# Minibinder design against a lysidine-tRNA(Ile) synthetase C-terminal domain

The target is a lysidine-tRNA(Ile) synthetase C-terminal domain-containing protein from a bioreactor metagenome.

Target sequence: MPFVIGVETVTPRGTWHSERTDAWHLPKDGFEAFLDLEKLPGDLVVRSRRDKDRFYPLGAPGEKKLGDVLTDKKIAKERRDIPLLCSGNQVYFACGLTISEHAKVTPGTQKILHIICNRGTMD

Starting binder: NEEEKEAQFRMLRAYTELQFILISLEESEDKDEEIIRMLKEAIEALREFAEGKITVKQLEELFSSFDSFADDEKGQKIKEILKEFIKALQ

Structure prediction before any mutation:
């Protein structure tokens, strides 16, 4: 589904809330992200993972297939249904895990995308 | 100022890297409770340091206490992140 800043996005892991800001703080957990808005393409979507997805996790030595990232980190198979902020096959935020090096906040960053994923109270 | 901004960025990077390692362990089938506890303590200490609640010296002392833990690959990565952060403060 198309991602629109300020428009709530419902996912299996919770509802995404987003805003544009010019400040950041240390994220509470992997369900909160600060991304450099000027490093993001304009055609962002929120979706489940696909075989060809690529991800460059913050602090990793390089980019690789998302499936390989999950396998290398030994993420349990039942916990691999991760909502993704993507453009094409490029992942920028794996909700509940981390953000991409491609969109990290730096000292030069002026425009920030802030995302919070709030879990529902159903369970 | 630029020095303060650079320090804040180094904090964010160290914090986020440790958070990802912690999440990966909590989401994996190979949980190591000692490493998870160590990570939680380190992450909280970084948060407290960012809030001005503890000094650089207190942070260094806590991180040094981890040298006896976690000789595996993940433990060594954690220690590397902590050492690089402390080095950048000096």
């Amino acid at each position: 589904m198309p991602f629109v800043i300020g428009v709530e996005t419902v996912t299996p892991r919770g509802t995404w809330h987003s805003e544009r800001t010019d400040a950041w703080h240390l994220p509470k957990d992997g369900f909160e992200a600060f991304l450099d808005l000027e490093k993001l393409p304009g055609d962002l979507v929120v979706r489940s993972r696909r075989d060809k997805d690529r991800f460059y996790p913050l602090g990793a030595p390089g980019e690789k297939k998302l499936g390989d990232v999950l396998t290398d980190k030994k993420i349990a198979k039942e916990r691999r249904d991760i909502p993704l902020l993507c453009s094409g096959n490029q992942v920028y935020f794996a909700c509940g895990l981390t953000i991409s090096e491609h969109a990290k906040v730096t000292p030069g960053t002026q425009k920030i995308l802030h995302i919070i994923c709030n879990r529902g109270t159903m369970d | 100022n630029e020095e303060e901004k650079e320090a804040q960025f180094r904090m964010l990077r160290a914090y986020t890297e440790l958070q990802f390692i912690l999440i990966s362990l909590e989401e994996s089938e190979d949980k190591d409770e000692e490493i998870i506890r160590m990570l939680k303590e380190a992450i909280e200490a970084l948060r407290e340091f960012a809030e001005g609640k503890i000094t650089v010296k207190q942070l260094e002392e806590l991180f040094s206490s981890f040298d006896s833990f976690a000789d595996d690959e993940k433990g060594q990565k954690i220690k590397e992140i902590l050492k690089e952060f402390i080095k950048a403060l000096q």

Every structure and outcome here is computed; none comes from a laboratory measurement.

## Step 1: S28E

With S28E, predicted affinity for the target worsens. Binder S28, in the loop after helix 1, rests against target K74. Glutamate might seem a natural partner for lysine, but the variant has no reliable modelled pose, so the contacts cannot explain the loss. The starting binder remains the working design.

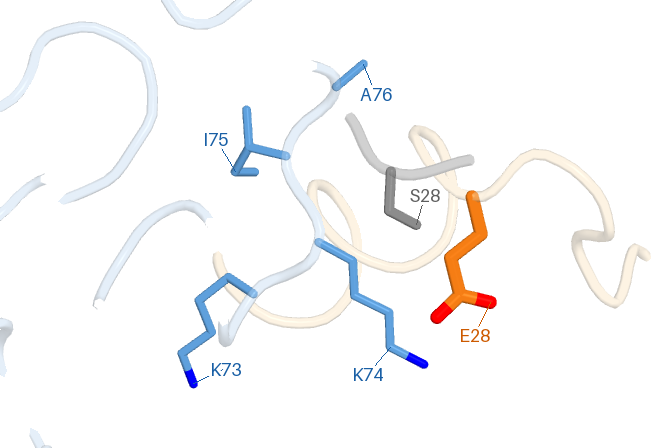
S28E near target K74 and A76, with the old side chain gray, the new one orange and target residues blue. Here and below, any dashes link polar atoms that lie close in one sampled model; the discussion ignores those that don't recur across predictions.

## Step 2: K5F+A50T

Benchmarked against the working design, K5F+A50T ranks far lower for predicted binding. Binder K5 in helix 1 only grazes target P107, as A50 in helix 2 does target L26. Both replacements add bulk at the margins, but the complex becomes too uncertain to show which does harm. Neither is kept.

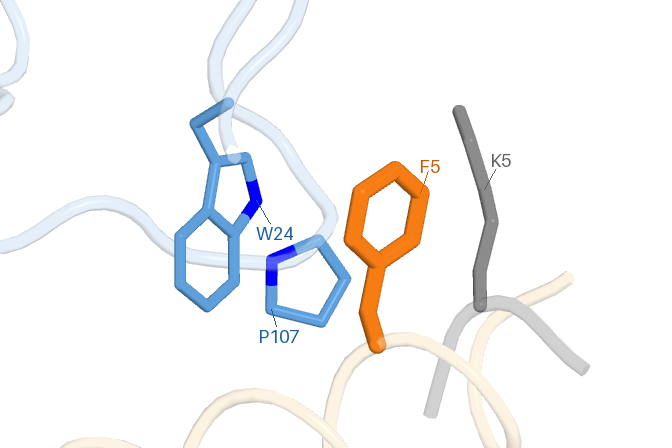
K5F with target W24 and P107.

## Step 3: L12V+S28W+R47V

L12V+S28W+R47V greatly weakens predicted binding. Binder L12 in helix 1 nestles against target W24, L26 and P27, a hydrophobic patch that valine may be too short to fill. Tryptophan also enlarges the loop beside target K74, and valine replaces a helix 2 arginine that skirts target L26 to K28. No dependable pose separates these effects, and all are discarded.

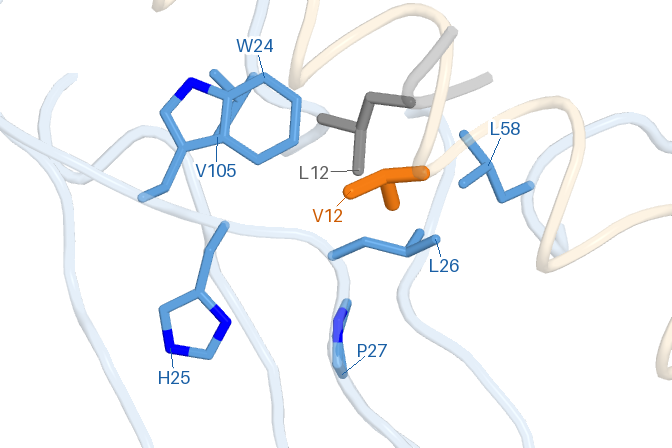
L12V among target W24, L26, P27 and V105.

## Step 4: F9L+F20T

One would expect F9L+F20T to bind much more weakly than the working design. Both rings project from helix 1: F9 onto target V105, T106 and P107, and F20 onto target P57, K73, L97 and T98. Shrinking them together may cost too much buried surface, though the unresolved pose implicates neither alone. Both phenylalanines stay.

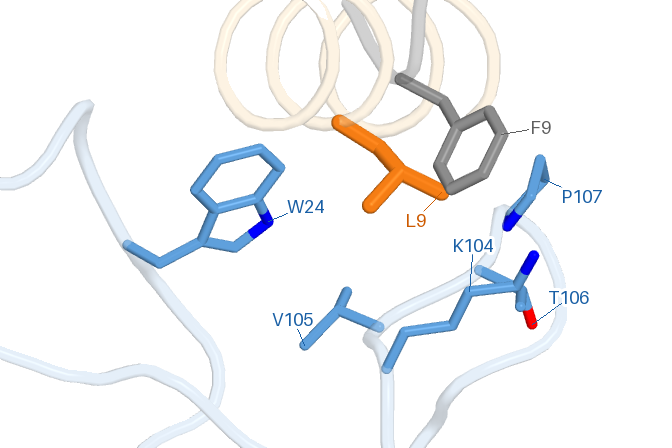
F9L beside target V105, T106 and P107.

## Step 5: Y15S+A50I

The predicted effect of Y15S+A50I on affinity is strongly detrimental. Binder Y15 in helix 1 covers target L26 and P27 and hydrogen-bonds to the P27 backbone. Serine keeps a hydroxyl but lacks the ring's reach, while isoleucine adds bulk near target L26. Without a trustworthy pose, either could be responsible, and both are dropped.

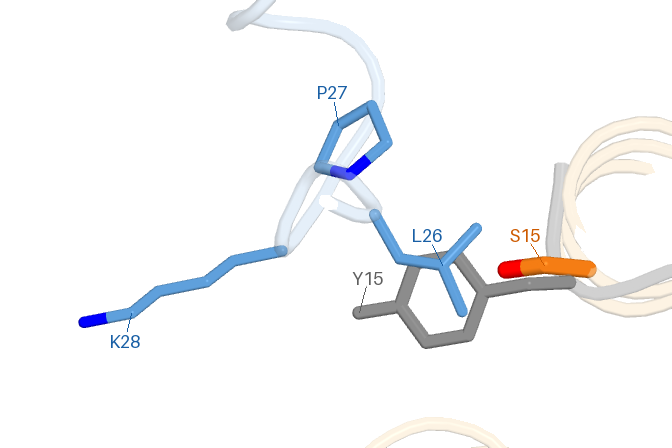
Y15S beside target L26, P27 and K28.

## Step 6: R13L

With R13L, predicted affinity is roughly maintained. Binder R13 in helix 1 forms a salt bridge with target E101 but also sits near the like charge of target K104. Leucine gives up both and meets target L58, while binder A50 settles against target L26. The gains and losses plausibly cancel, and the working design keeps R13.

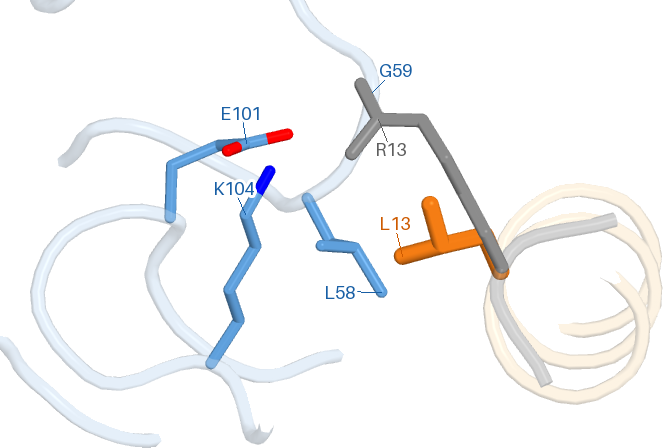
R13L with target L58, E101 and K104.

## Step 7: F9Y+F20Y

Against the working design, F9Y+F20Y ranks higher for predicted binding. Each tyrosine keeps its predecessor's target partners: V105 to P107 for Y9, and P57, K73, L97 and T98 for Y20. Binder I23 loses touch with target G96. Hydroxyls can suit partly exposed sites, but these contacts do not explain the gain or assign it to either ring. Both edits enter the working design.

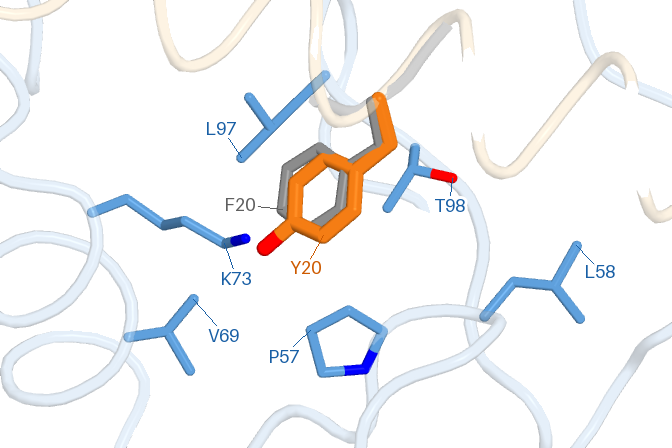
F20Y among target P57, K73, L97 and T98.

## Step 8: R13D+Y15L+D30E

R13D+Y15L+D30E sharply weakens predicted binding. Aspartate puts a negative charge near target E101, leucine cannot make Y15's hydrogen bond to target P27, and glutamate lengthens the loop side chain that pairs with target K74. Any of these could matter, but no credible pose emerges. The set is rejected.

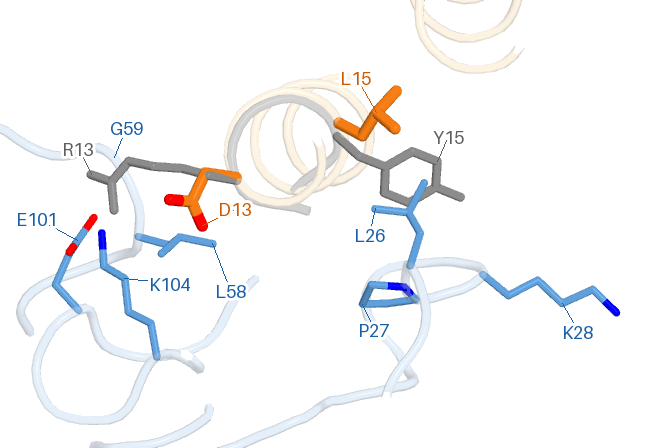
Y15L and R13D with target L26, P27, E101 and K104.

## Step 9: S28T

S28T is expected to bind less tightly than the working design. Threonine makes only faint contact with target K74, and its neighbors loosen too. Binder E29 loses a backbone hydrogen bond to target K74 and its contact with target A76, and binder D30 loses its salt bridge to that lysine. The branched side chain probably shifts the loop, so serine stays.

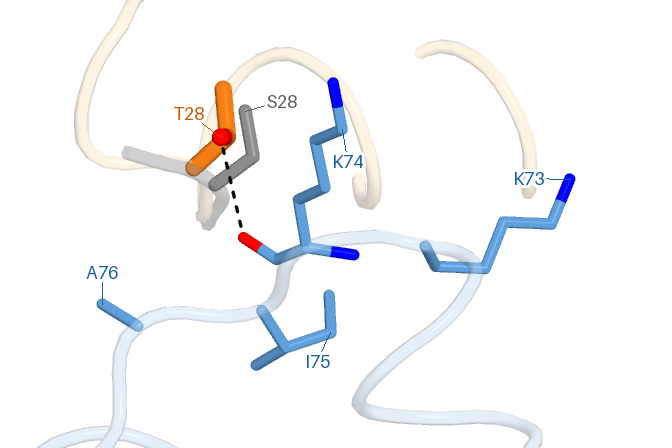
S28T near target K74, I75 and A76.

## Step 10: L12F+Y20M+I23L

The computed effect of L12F+Y20M+I23L on affinity is severely detrimental. These edits reshape helix 1 where L12 meets target W24 and P27, Y20 meets the patch around target P57 and T98, and I23 meets target L97. All three replacements are hydrophobic, which suggests that shape matters too, but the pose is too doubtful to locate the problem. None is retained.

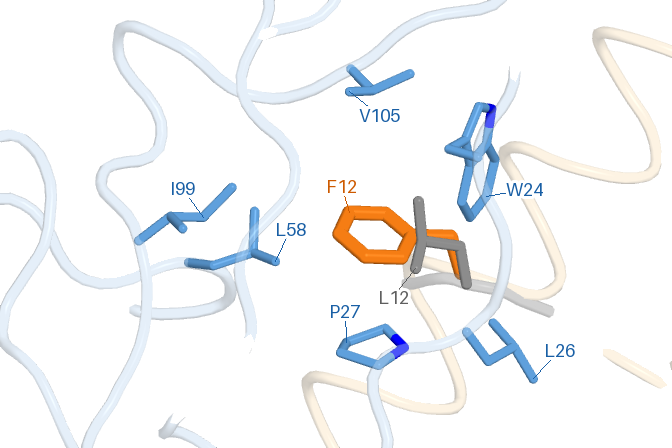
L12F among target W24, P27, L58 and V105.

## Step 11: Y9M+S24I

With Y9M+S24I, predicted affinity worsens. M9 keeps target V105 to P107 and adds W24, while I24 in helix 1 keeps target K73 and adds I75. Binder E6 and E17 also reach target P107 and L58. However, Y20 loses target K73, and E17 approaches the like charge of target E101. These costs may outweigh the extra contacts, and the pair is set aside.

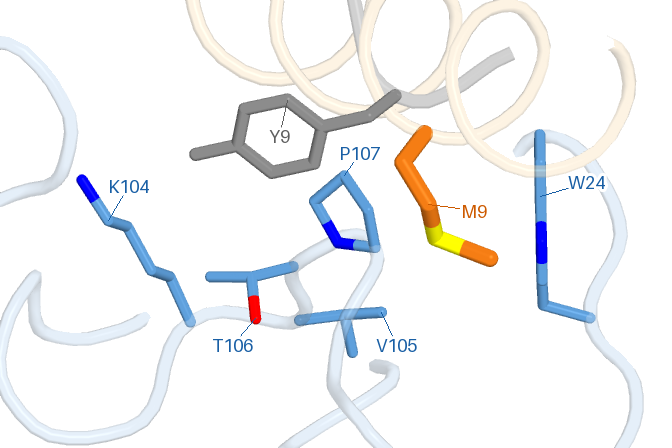
Y9M with target W24, V105, T106 and P107.

## Step 12: E17S+Y20M+E27Y

Compared with the working design, E17S+Y20M+E27Y ranks far lower for predicted binding. Along helix 1, the edits shorten the side chain lying against target G59, remove the ring beside target L97, and give up E27's salt bridge with target R79. The model cannot place this variant reliably, leaving the cause open. The working design is unchanged.

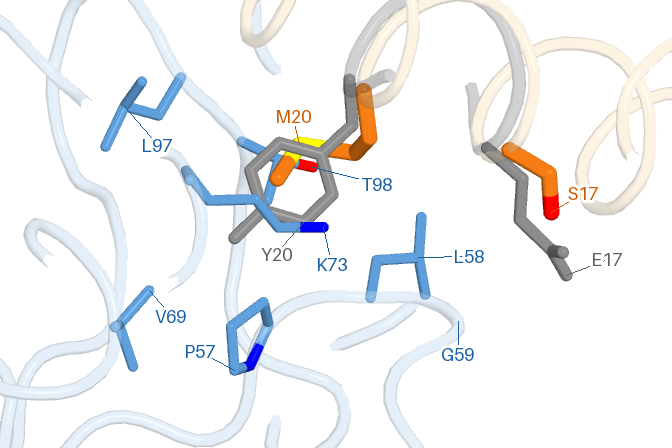
Y20M and E17S with target P57, G59, K73 and L97.

## Step 13: L46F

L46F has essentially no effect on predicted binding. In helix 2, leucine and phenylalanine alike only brush target L26. Binder R13 gains contact with target L58, and R47 a hydrogen bond to the target K28 backbone, without evident benefit. Position 46 seems peripheral, and leucine stays.

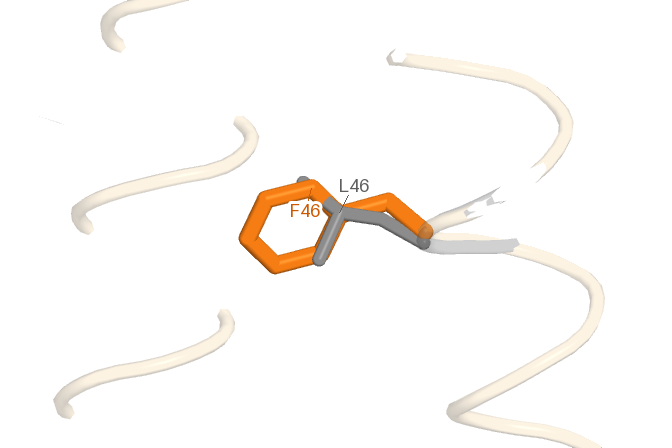
L46F, with no target residue close enough to be drawn.

## Step 14: E17D

One would expect E17D to bind far more weakly than the working design. Binder E17 lies against target G59, where the absence of a side chain allows a close approach. Aspartate keeps the charge but is one methylene shorter, so reach or its poorer helix propensity may be the issue. No reliable pose confirms either idea, and E17 is kept.

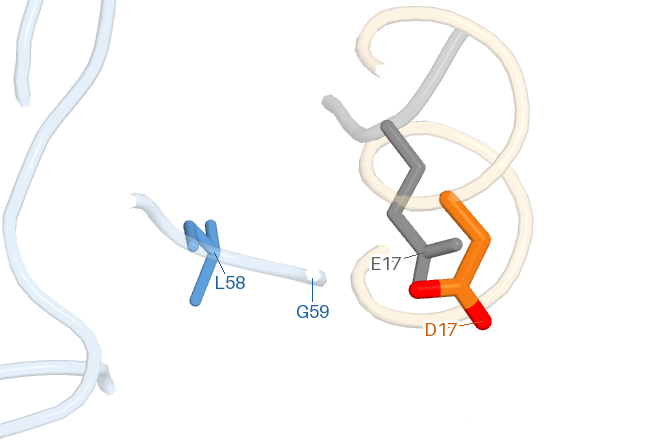
E17D beside target L58 and G59.

## Step 15: L12K+Q19K

The predicted effect of L12K+Q19K on affinity is heavily detrimental. One lysine brings charge to the hydrophobic patch at target W24 and P27. The other replaces a helix 1 glutamine that hydrogen-bonds to the target K28 backbone and touches D29. Burying charge is a plausible cost, but the complex is too uncertain to tell. Both are dropped.

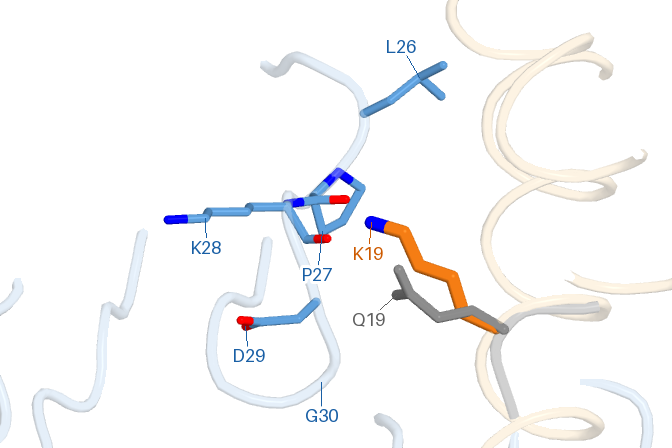
Q19K near target K28 and D29, with the variant laid onto the earlier design's pose.

## Step 16: R47A

With R47A, predicted affinity declines. Binder R47 lightly touches target L26, P27 and K28, whereas alanine only grazes L26. Arginine's length and hydrogen-bond donors may help helix 2 engage this loop, though such slight contacts are a thin explanation. R47 remains.

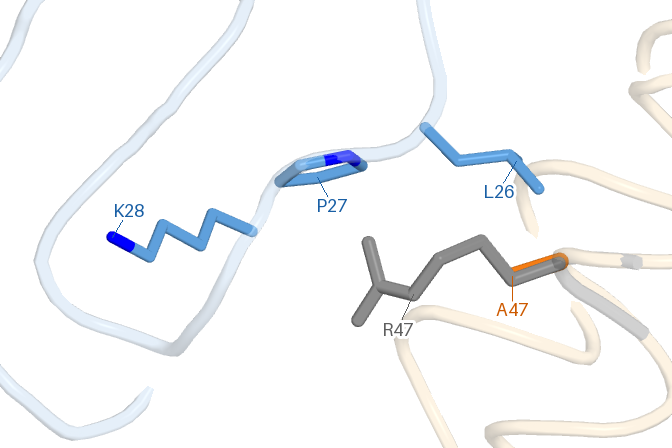
R47A with target L26, P27 and K28.

## Step 17: E27M

Benchmarked against the working design, E27M ranks higher for predicted binding. At the end of helix 1, methionine preserves the contacts with target I75 and R79 and the backbone hydrogen bond to A76, and also reaches target I82. The gain comes despite losing the salt bridge to target R79 and bringing binder K31 near that positive charge. This site apparently prefers a flexible nonpolar side chain to an ion pair. E27M joins the working design.

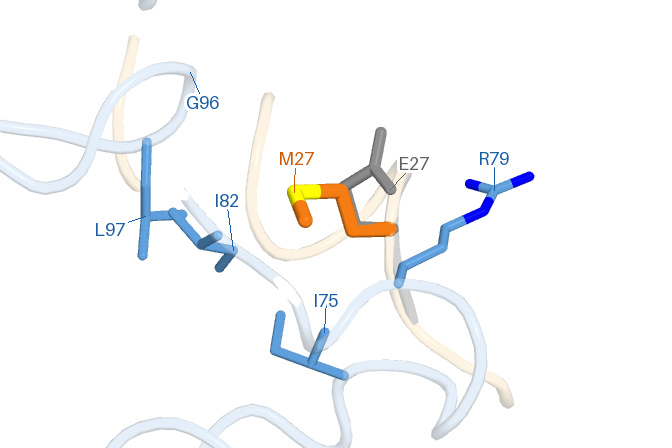
E27M among target I75, R79, I82 and L97.

## Step 18: Q8A+I23A+S28E

Q8A+I23A+S28E improves predicted binding. The helix 1 alanines keep their contacts, A8 with target W24 and A23 with target L97. E28 still rests on target K74, and both it and M27 gain backbone hydrogen bonds to target R79. Binder Q19 gains a bond to the target K28 backbone, and the binder's own K74, in helix 4, gains one to the target K73 backbone. Q19 loses target D29, M27 loses target I82, and E29 loses its backbone bond to target K74.

Smaller side chains may let the helix reseat, but no single edit can take the credit. S28E alone was unfavorable in step 1, so its effect may depend on its surroundings. All three are carried forward.

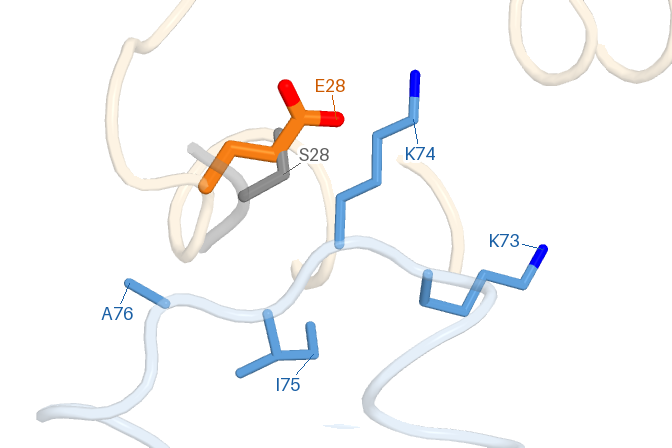
S28E with target K73, K74, I75 and A76.

## Step 19: T16Q+Y20S

T16Q+Y20S is expected to bind about as tightly as the working design. Q16 in helix 1 keeps target L58 and adds P27, while S20 barely reaches target K73, L97 and T98. Binder R47 loses a hydrogen bond to the target P27 backbone. Glutamine may compensate for the missing ring, or the ring may matter less than its contacts suggest. The pair is not adopted.

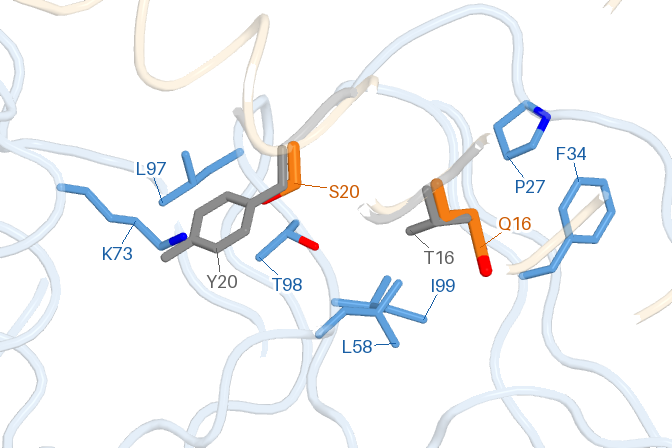
Y20S and T16Q with target P27, L58, K73 and L97.

## The final design

The best design is that of step 18, carrying Q8A+F9Y+F20Y+I23A+E27M+S28E. Its predicted binding is far better than the starting binder's, and its interface is modelled with confidence.

Final binder: NEEEKEAAYRMLRAYTELQYILASLEMEEDKDEEIIRMLKEAIEALREFAEGKITVKQLEELFSSFDSFADDEKGQKIKEILKEFIKALQ

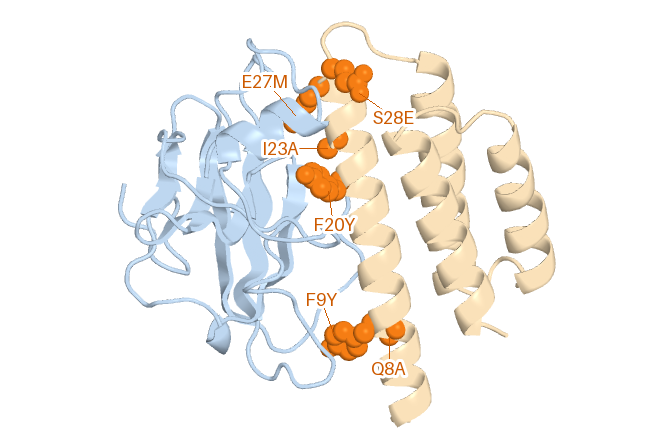
The final complex, with the target pale blue, the binder pale orange and side chains that differ from the start as orange spheres.

## What this target wants

The predictions favor an interface carried by helix 1. Near its start, binder Y9 and L12 cover target W24 and V105, with Y9 also hydrogen-bonding to W24, while M11 and Y15 cover target L26. Y15, Q19 and helix 2's R47 supply hydrogen bonds to the backbone of target P27 and K28. Every variant replacing L12 or Y15 fares much worse, though always alongside other edits.

Midway along, the predictions favor glutamate at binder position 17, against target G59. Tyrosine suits position 20, although serine is tolerated together with T16Q. Alanine suffices at 8 and 23, and positions 13 and 46 each accept a hydrophobic substitute. At the far end, methionine at 27 is preferred beside target I75 and R79, with the backbone there bonding to target A76 and R79.

The clearest edits to avoid are E17D, R47A and S28T, each unfavorable alone, and S28E is supported only in combination. Extra contacts and salt bridges do not by themselves ensure better predicted binding.